Tuning a minibinder against a nuclear pore complex subunit

A tyrosine stands out from a helix of the target, a Flavobacteriales protein annotated as a nuclear pore complex subunit. Around it lie nonpolar side chains, charged groups and loops, which a 73-residue binder covers with three helices. All structures and binding effects here are computed, not measured, and may be mistaken.

Target sequence: MNVFQCKPTEISPLVHLNPENGELTIEGNAIPDDAEEFFTPILEWLDEYIKNTTVKTTLNLKLHYFNVSSSKRILFIFYKLNELVKKNRSVVVKWHYVEGEDEMFEVGQDFAFMVNIPFHFIEYNPYVSVSA

Starting binder: SLEKILETLIRQKEKFDFEEEVNLWKKVTIAFAKKNNLSPEETKEILEKQVEIIKKTPEIAKKQIEELKKELQ

Modelled complex:
Amino acid sequence: MNVFQCKPTEISPLVHLNPENGELTIEGNAIPDDAEEFFTPILEWLDEYIKNTTVKTTLNLKLHYFNVSSSKRILFIFYKLNELVKKNRSVVVKWHYVEGEDEMFEVGQDFAFMVNIPFHFIEYNPYVSVSA
Amino acid sequence: SLEKILETLIRQKEKFDFEEEVNLWKKVTIAFAKKNNLSPEETKEILEKQVEIIKKTPEIAKKQIEELKKELQ
């Protein structure tokens, strides 16, 4: 199966899902006008990935803006990845949050409570990540 | 642009309906709970945590809107 990718926009995130090494990334602004339309292809890709994958899966979430409808779609992603956990496959979520934004960290903790997937919480400074 | 992000956040905050979102998320969680044979107590705990996320998200958006307004001045 092929790499799934989307270029970022002002209201939709960069998506890069690599099935060969299990590195899955959703990064940027998750505030699309139609979250169902945006996330449905991602969820369909994941359905196929889950059937075929044998590697460790790492989901990198690095969201700056997101809304309730995108959060719900992210919950669907977690529920799909839970199928890998049930198969005793290695799965981890890396929840990135900006230094000092405690509410984003708390949202990540709330998600981690709701699913049986290990979360790693990664604090970052956005001013260091802007080099070019 | 930051203006488009700000306008989008404001529009989405104005359309936000807490009770509607709680009901939508509840449907998803009940389906998940059935598929995974969760106990009624486990399901209740997940539903309560979902309510916390649904409450926090518009508050985060409110703070982000205020920050963007300052950056655009």

Each variant mutates the best design so far, initially the starting binder, and is compared with it.

Binder Glu45 and Lys56, both on helix 3, become Arg. Glu45 touches target Phe113, while Lys56 lies against Val107 and forms salt bridges with Glu106 and Asp110. Is the pair positive, negative or null for affinity?

Result: Strongly negative, by prediction. Arg56 keeps the salt bridges but leaves Val107, and Arg45 finds no lasting partner. Keeping the charge pairing is apparently not enough, though either mutation could be responsible.

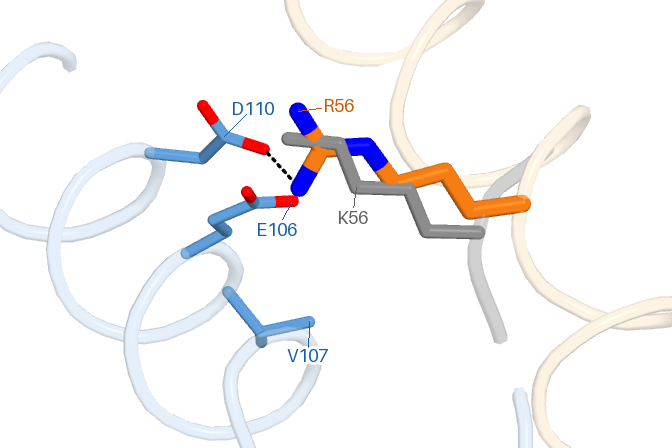
Lys56 to Arg near target Glu106, Val107 and Asp110, with the old side chain gray, the new one orange and target residues blue. Throughout, dashed lines are the polar contacts of just the one model drawn; the text follows the consensus of the predictions, so the two can differ.

Binder Trp25, on helix 2, nestles among target Val68, Ser71, Lys72, Leu75 and Phe111. How does Trp25 to Phe alter the interaction?

Result: The predicted interaction is greatly diminished. Phe loses Ser71 and Phe111, probably because its single ring cannot fill the space the larger indole occupies.

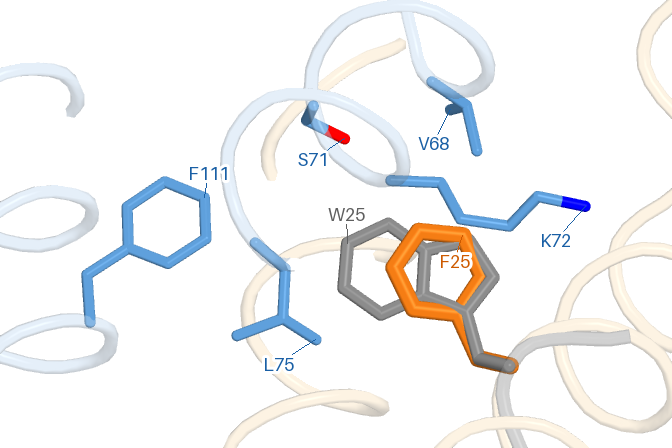
Trp25 to Phe among target Val68, Ser71, Lys72, Leu75 and Phe111.

Binder Thr8, on helix 1, rests against target Ile11 and Ile31. What is the verdict on Thr8 to Tyr?

Result: Unfavourable, with much weaker modelled binding. Tyr keeps only Ile11, suggesting that a compact side chain fits these loop residues better.

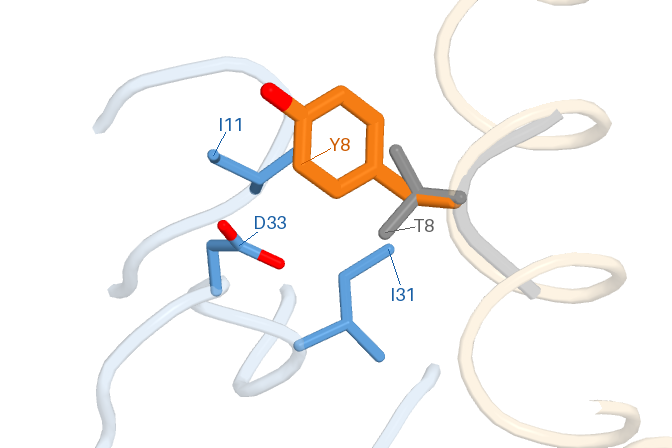
Thr8 to Tyr beside target Ile11, Ile31 and Asp33.

Binder Ile54, on helix 3, only grazes target Val68. True or false: would Ile54 to Gly favor binding?

Result: False; it is predicted to disfavor binding heavily. Gly makes no lasting contact, and the binder docks differently. So light a contact hardly explains this, but glycine may destabilize the helix or remove support within the binder.

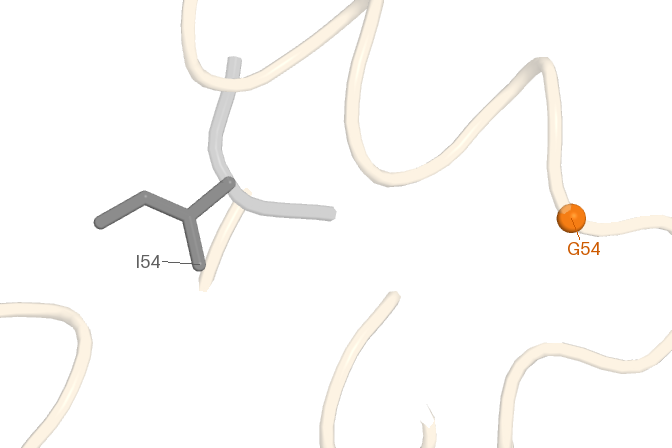
Ile54 to Gly, with the old binder laid onto the new pose and no target residue near enough to draw.

Binder Ile5, on helix 1, touches target Glu10 and Tyr65. How does the Ile5 to Leu variant compare in affinity?

Result: It falls short in the prediction. Leu keeps Tyr65 but trades Glu10 for Ile31. The two side chains are the same size, so the position of the branch may matter.

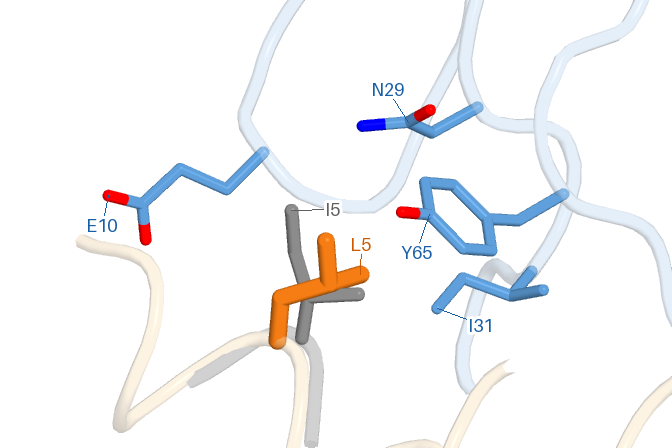
Ile5 to Leu near target Glu10, Ile31 and Tyr65.

Binder Gln12, on helix 1, hydrogen-bonds to target Asn67 and the backbone of Ile31 and Pro32. Binder Leu68, on helix 3, leans on target Tyr65. Is there any benefit from Gln12 to Asn with Leu68 to Tyr?

Result: None; the pair is a large predicted liability. Asn12 touches Asn67 but makes none of those hydrogen bonds, plausibly because it is one carbon shorter. Tyr68 only brushes Tyr65, so both mutations may contribute.

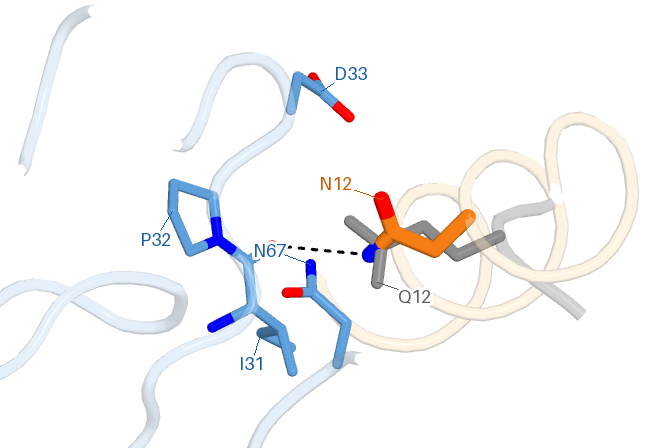
Gln12 to Asn near target Ile31, Pro32, Asp33 and Asn67.

Binder Thr8 meets target Ile11 and Ile31, and binder Phe16, in a loop, meets target Val68. How would you rate Thr8 to Asp with Phe16 to His?

Result: Very negative for predicted affinity. No reliable docking emerges, so new contacts cannot be read. Both mutations put more polar groups against nonpolar partners, a possible cause.

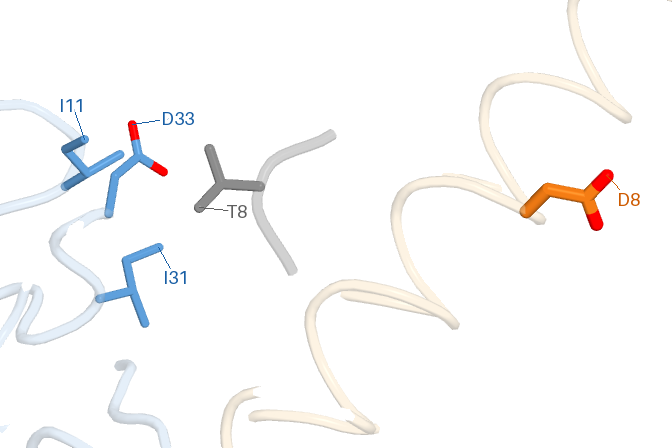
Thr8 to Asp near target Ile11, Ile31 and Asp33, with the variant laid onto the earlier pose.

Binder Trp25 becomes Phe in its pocket between target Val68 and Phe111. Further along helix 2, Phe32, which touches target Tyr79 and Asn82, becomes Tyr. How does the interaction change?

Result: It is diminished in the model. Phe25 again misses Phe111, while Tyr32 keeps Tyr79 and hydrogen-bonds to Asn82. That bond may soften the loss seen with Phe25 alone, but Tyr32 is not tested by itself.

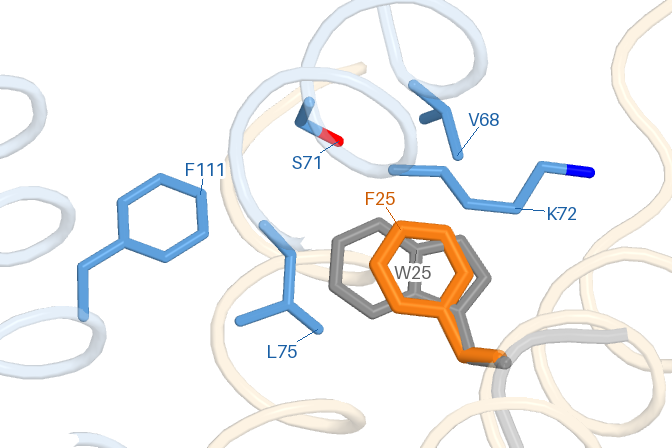
Trp25 to Phe beside target Val68, Ser71, Lys72, Leu75 and Phe111.

On helix 3, binder Lys49 forms a salt bridge with target Asp110 and lies along Phe113 and Met114. Binder Lys63 pairs with target Glu103. What is the verdict on Lys49 to Asp with Lys63 to Tyr?

Result: Unfavourable, with far weaker binding expected. Asp49 retains only Met114, Tyr63 skims Glu101 and Glu103, and the binder shifts. This acidic stretch of the target probably prefers positive partners and may repel Asp49.

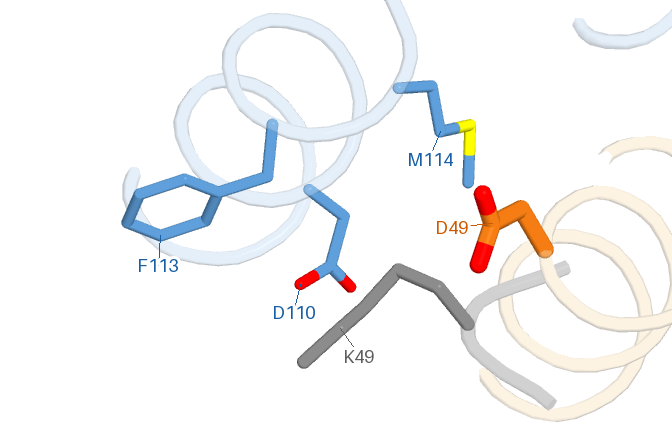
Lys49 to Asp near target Asp110, Phe113 and Met114.

Binder Lys63, the partner of target Glu103, now changes alone. Is it true that Lys63 to Phe would favor binding?

Result: False; the prediction is for weaker binding. Phe has no consistent target contact, so the likely cost is a salt bridge lost with nothing to replace it.

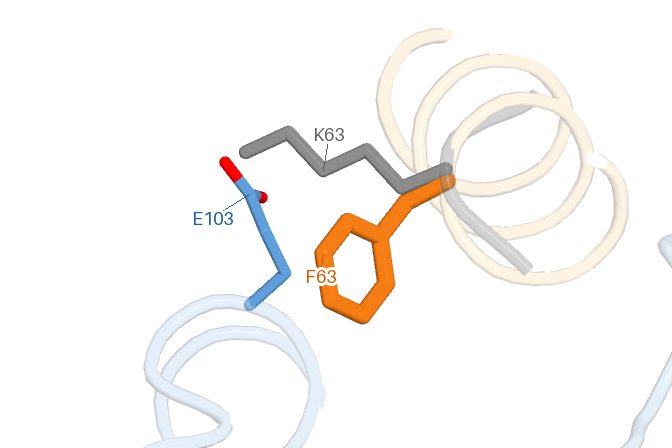
Lys63 to Phe beside target Glu103.

Binder Asn36, on helix 2, hydrogen-bonds to target Lys86, and binder Ile54 lightly touches target Val68. How does Asn36 to Gln with Ile54 to Phe compare with the best design so far?

Result: It falls far short in computed affinity. Gln36 loses the hydrogen bond and merely brushes Asn82, Lys86 and Asn116. Phe54 meets Val68 and Lys72, while binder Trp25 loses Val68 and Ser71. The new ring may crowd Trp25, though the two mutations cannot be separated.

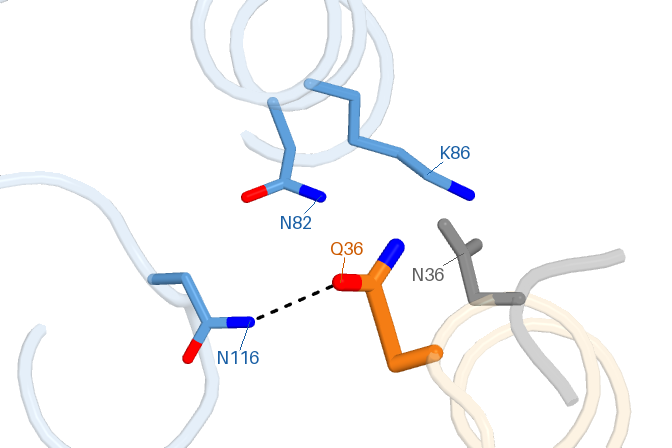
Asn36 to Gln near target Asn82, Lys86 and Asn116.

Binder Val28, on helix 2, sits against target Phe76 and Tyr79. Does Val28 to Ile bring any benefit?

Result: No predicted benefit and no harm, so Val28 stays. Ile keeps both aromatic partners and adds Lys72. There seems to be room for an extra carbon but little reward for it.

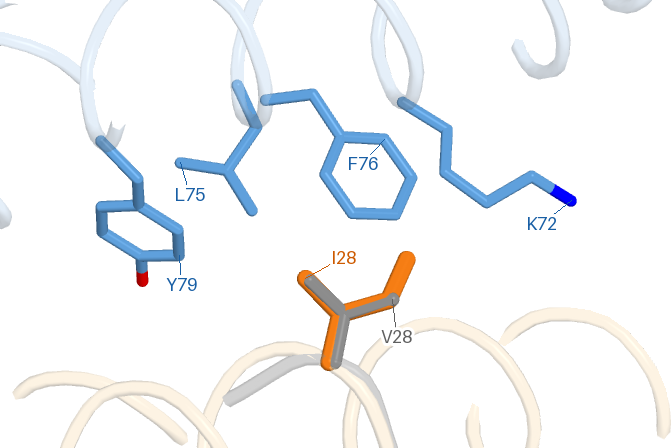
Val28 to Ile among target Lys72, Leu75, Phe76 and Tyr79.

Binder Ile46, on helix 3, contacts target Met114. Is Ile46 to Trp positive, negative or null?

Result: Sharply negative for modelled affinity. Trp leaves Met114 for Leu75, Tyr79 and Val115, and binder Ile5, Leu9 and Trp25 each give up a contact. Its bulk probably disturbs the fit across the interface.

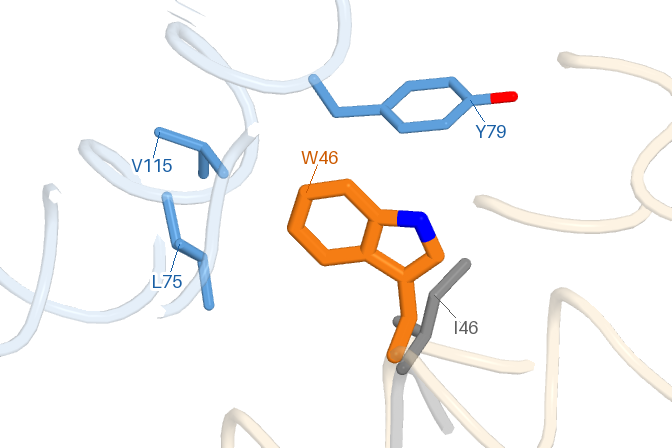
Ile46 to Trp near target Leu75, Tyr79 and Val115, with the old binder laid onto the new pose.

On helix 3, binder Ile53 touches target Asp110 and Phe111, while binder Glu59 has no regular partner. How does Ile53 to Val with Glu59 to Ser alter the interaction?

Result: The predicted interaction is enhanced, and both mutations are carried forward. Val53 keeps the old contacts and adds Val107, and Ser59 hydrogen-bonds to target Glu103. Binder Gln50 also gains a hydrogen bond to target Tyr79. A closer fit or one less negative charge near the acidic patch could explain the gain, and neither mutation can take sole credit.

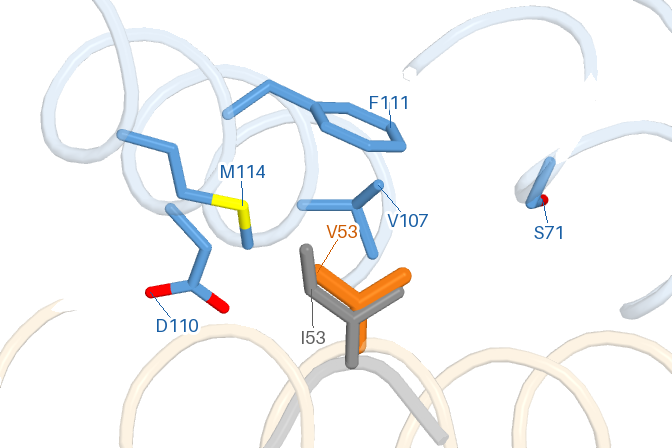
Ile53 to Val among target Ser71, Val107, Asp110, Phe111 and Met114.

In this updated design, binder Trp25 still spans target Val68, Ser71, Lys72, Leu75 and Phe111. What is the verdict on Trp25 to Phe here?

Result: Unfavourable, with a large drop in predicted binding. Phe retains only Lys72, and binder Val28 and Thr29 lose target Tyr79. The full indole seems to help seat helix 2.

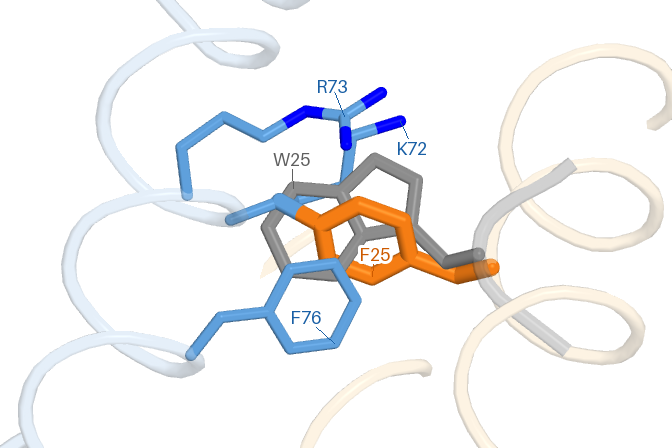
Trp25 to Phe near target Lys72, Arg73 and Phe76, with the old binder laid onto the new pose.

Binder Lys35, on helix 2, forms a salt bridge with target Glu83, and binder Ile46 touches target Met114. True or false: would changing both to Tyr favor binding?

Result: False; modelled binding is much weaker. Tyr35 swaps the salt bridge for a hydrogen bond to Glu83. Tyr46 reaches Phe113 as well as Met114, but binder Thr29 loses its bond to target Tyr79. The missing charge, the added bulk or both may be responsible.

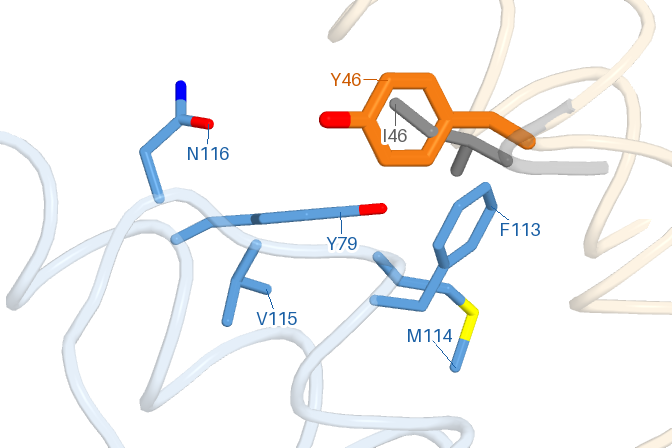
Ile46 to Tyr near target Tyr79, Phe113, Met114 and Val115.

Binder Ser1, at the start of the chain, makes a backbone hydrogen bond to target Glu10. Binder Gln12 bonds to target Asn67 and the Ile31 backbone. How does Ser1 to Gly with Gln12 to Leu compare?

Result: Its predicted affinity falls far short, and the model cannot place the binder with confidence. Gly keeps a backbone, whereas the Leu side chain cannot hydrogen-bond, so position 12 is the likelier cause, though unproven.

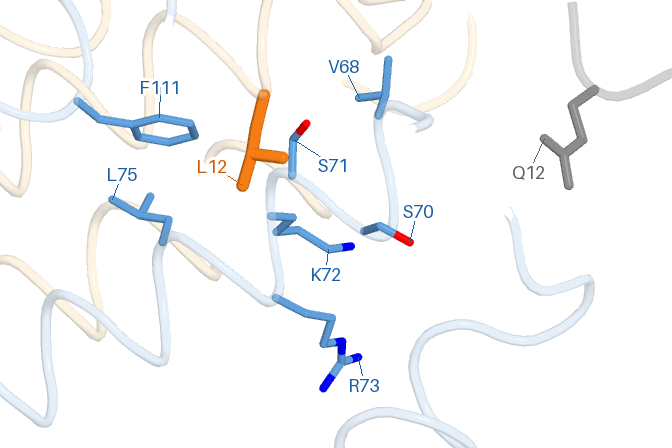
Gln12 to Leu, with the variant laid onto the earlier pose and target residues including Val68, Ser71, Lys72 and Leu75 drawn.

Binder Thr57, on helix 3, lies against target Phe66, Asn67 and Val68. Is there any benefit from Thr57 to Val?

Result: Yes, a predicted benefit, and the mutation is kept. Val touches the same residues, so the contacts alone do not explain the gain. It replaces a hydroxyl with a methyl in nearly the same shape, which probably suits these largely nonpolar neighbours.

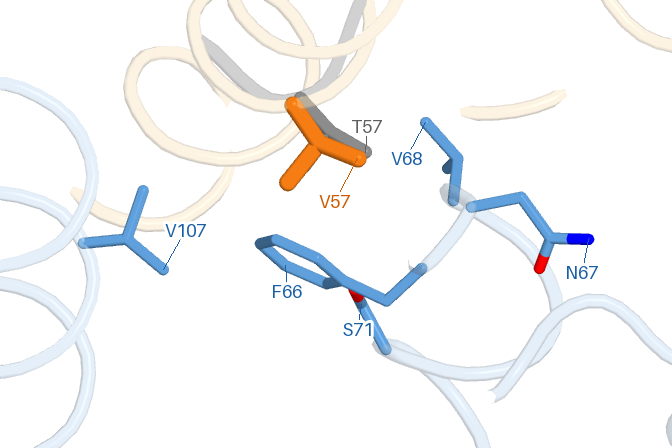
Thr57 to Val beside target Phe66, Asn67 and Val68.

The best design overall carries Ile53 to Val, Thr57 to Val and Glu59 to Ser. It is predicted to bind far better than the starting binder, with a confidently modelled interface.

Final binder: SLEKILETLIRQKEKFDFEEEVNLWKKVTIAFAKKNNLSPEETKEILEKQVEVIKKVPSIAKKQIEELKKELQ

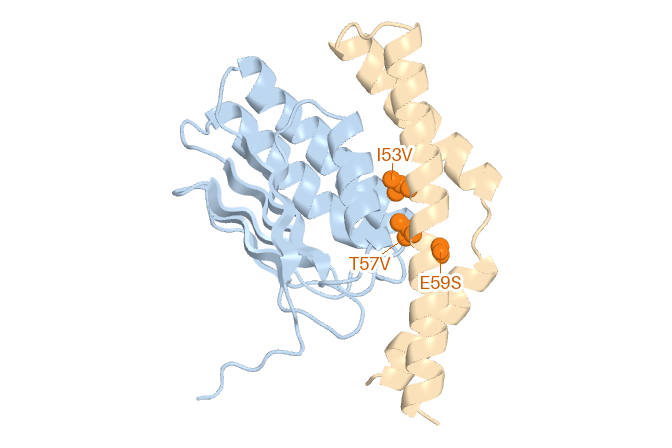
The final complex, with the target pale blue, the binder pale orange and the side chains that differ from the start as orange spheres.

For this target, the predictions favor a large indole at binder position 25, reaching from target Val68 to Phe111, and compact side chains around it: Val at 57, Val or Ile at 28, and Ile at 46 and 54. Along the target's loops, they favor Ile at binder position 5, a small residue at 8 and, on evidence from paired mutations, the hydrogen bonds of Gln12.

The acidic patch of target Glu103, Glu106 and Asp110 appears to suit Lys at binder position 63, and probably at 49 and 56. Val53 and Ser59 are favored there as a pair. The predictions argue against shrinking Trp25, putting glycine at 54, trading salt bridges for aromatic rings, or forcing bulky rings into positions 8 and 46.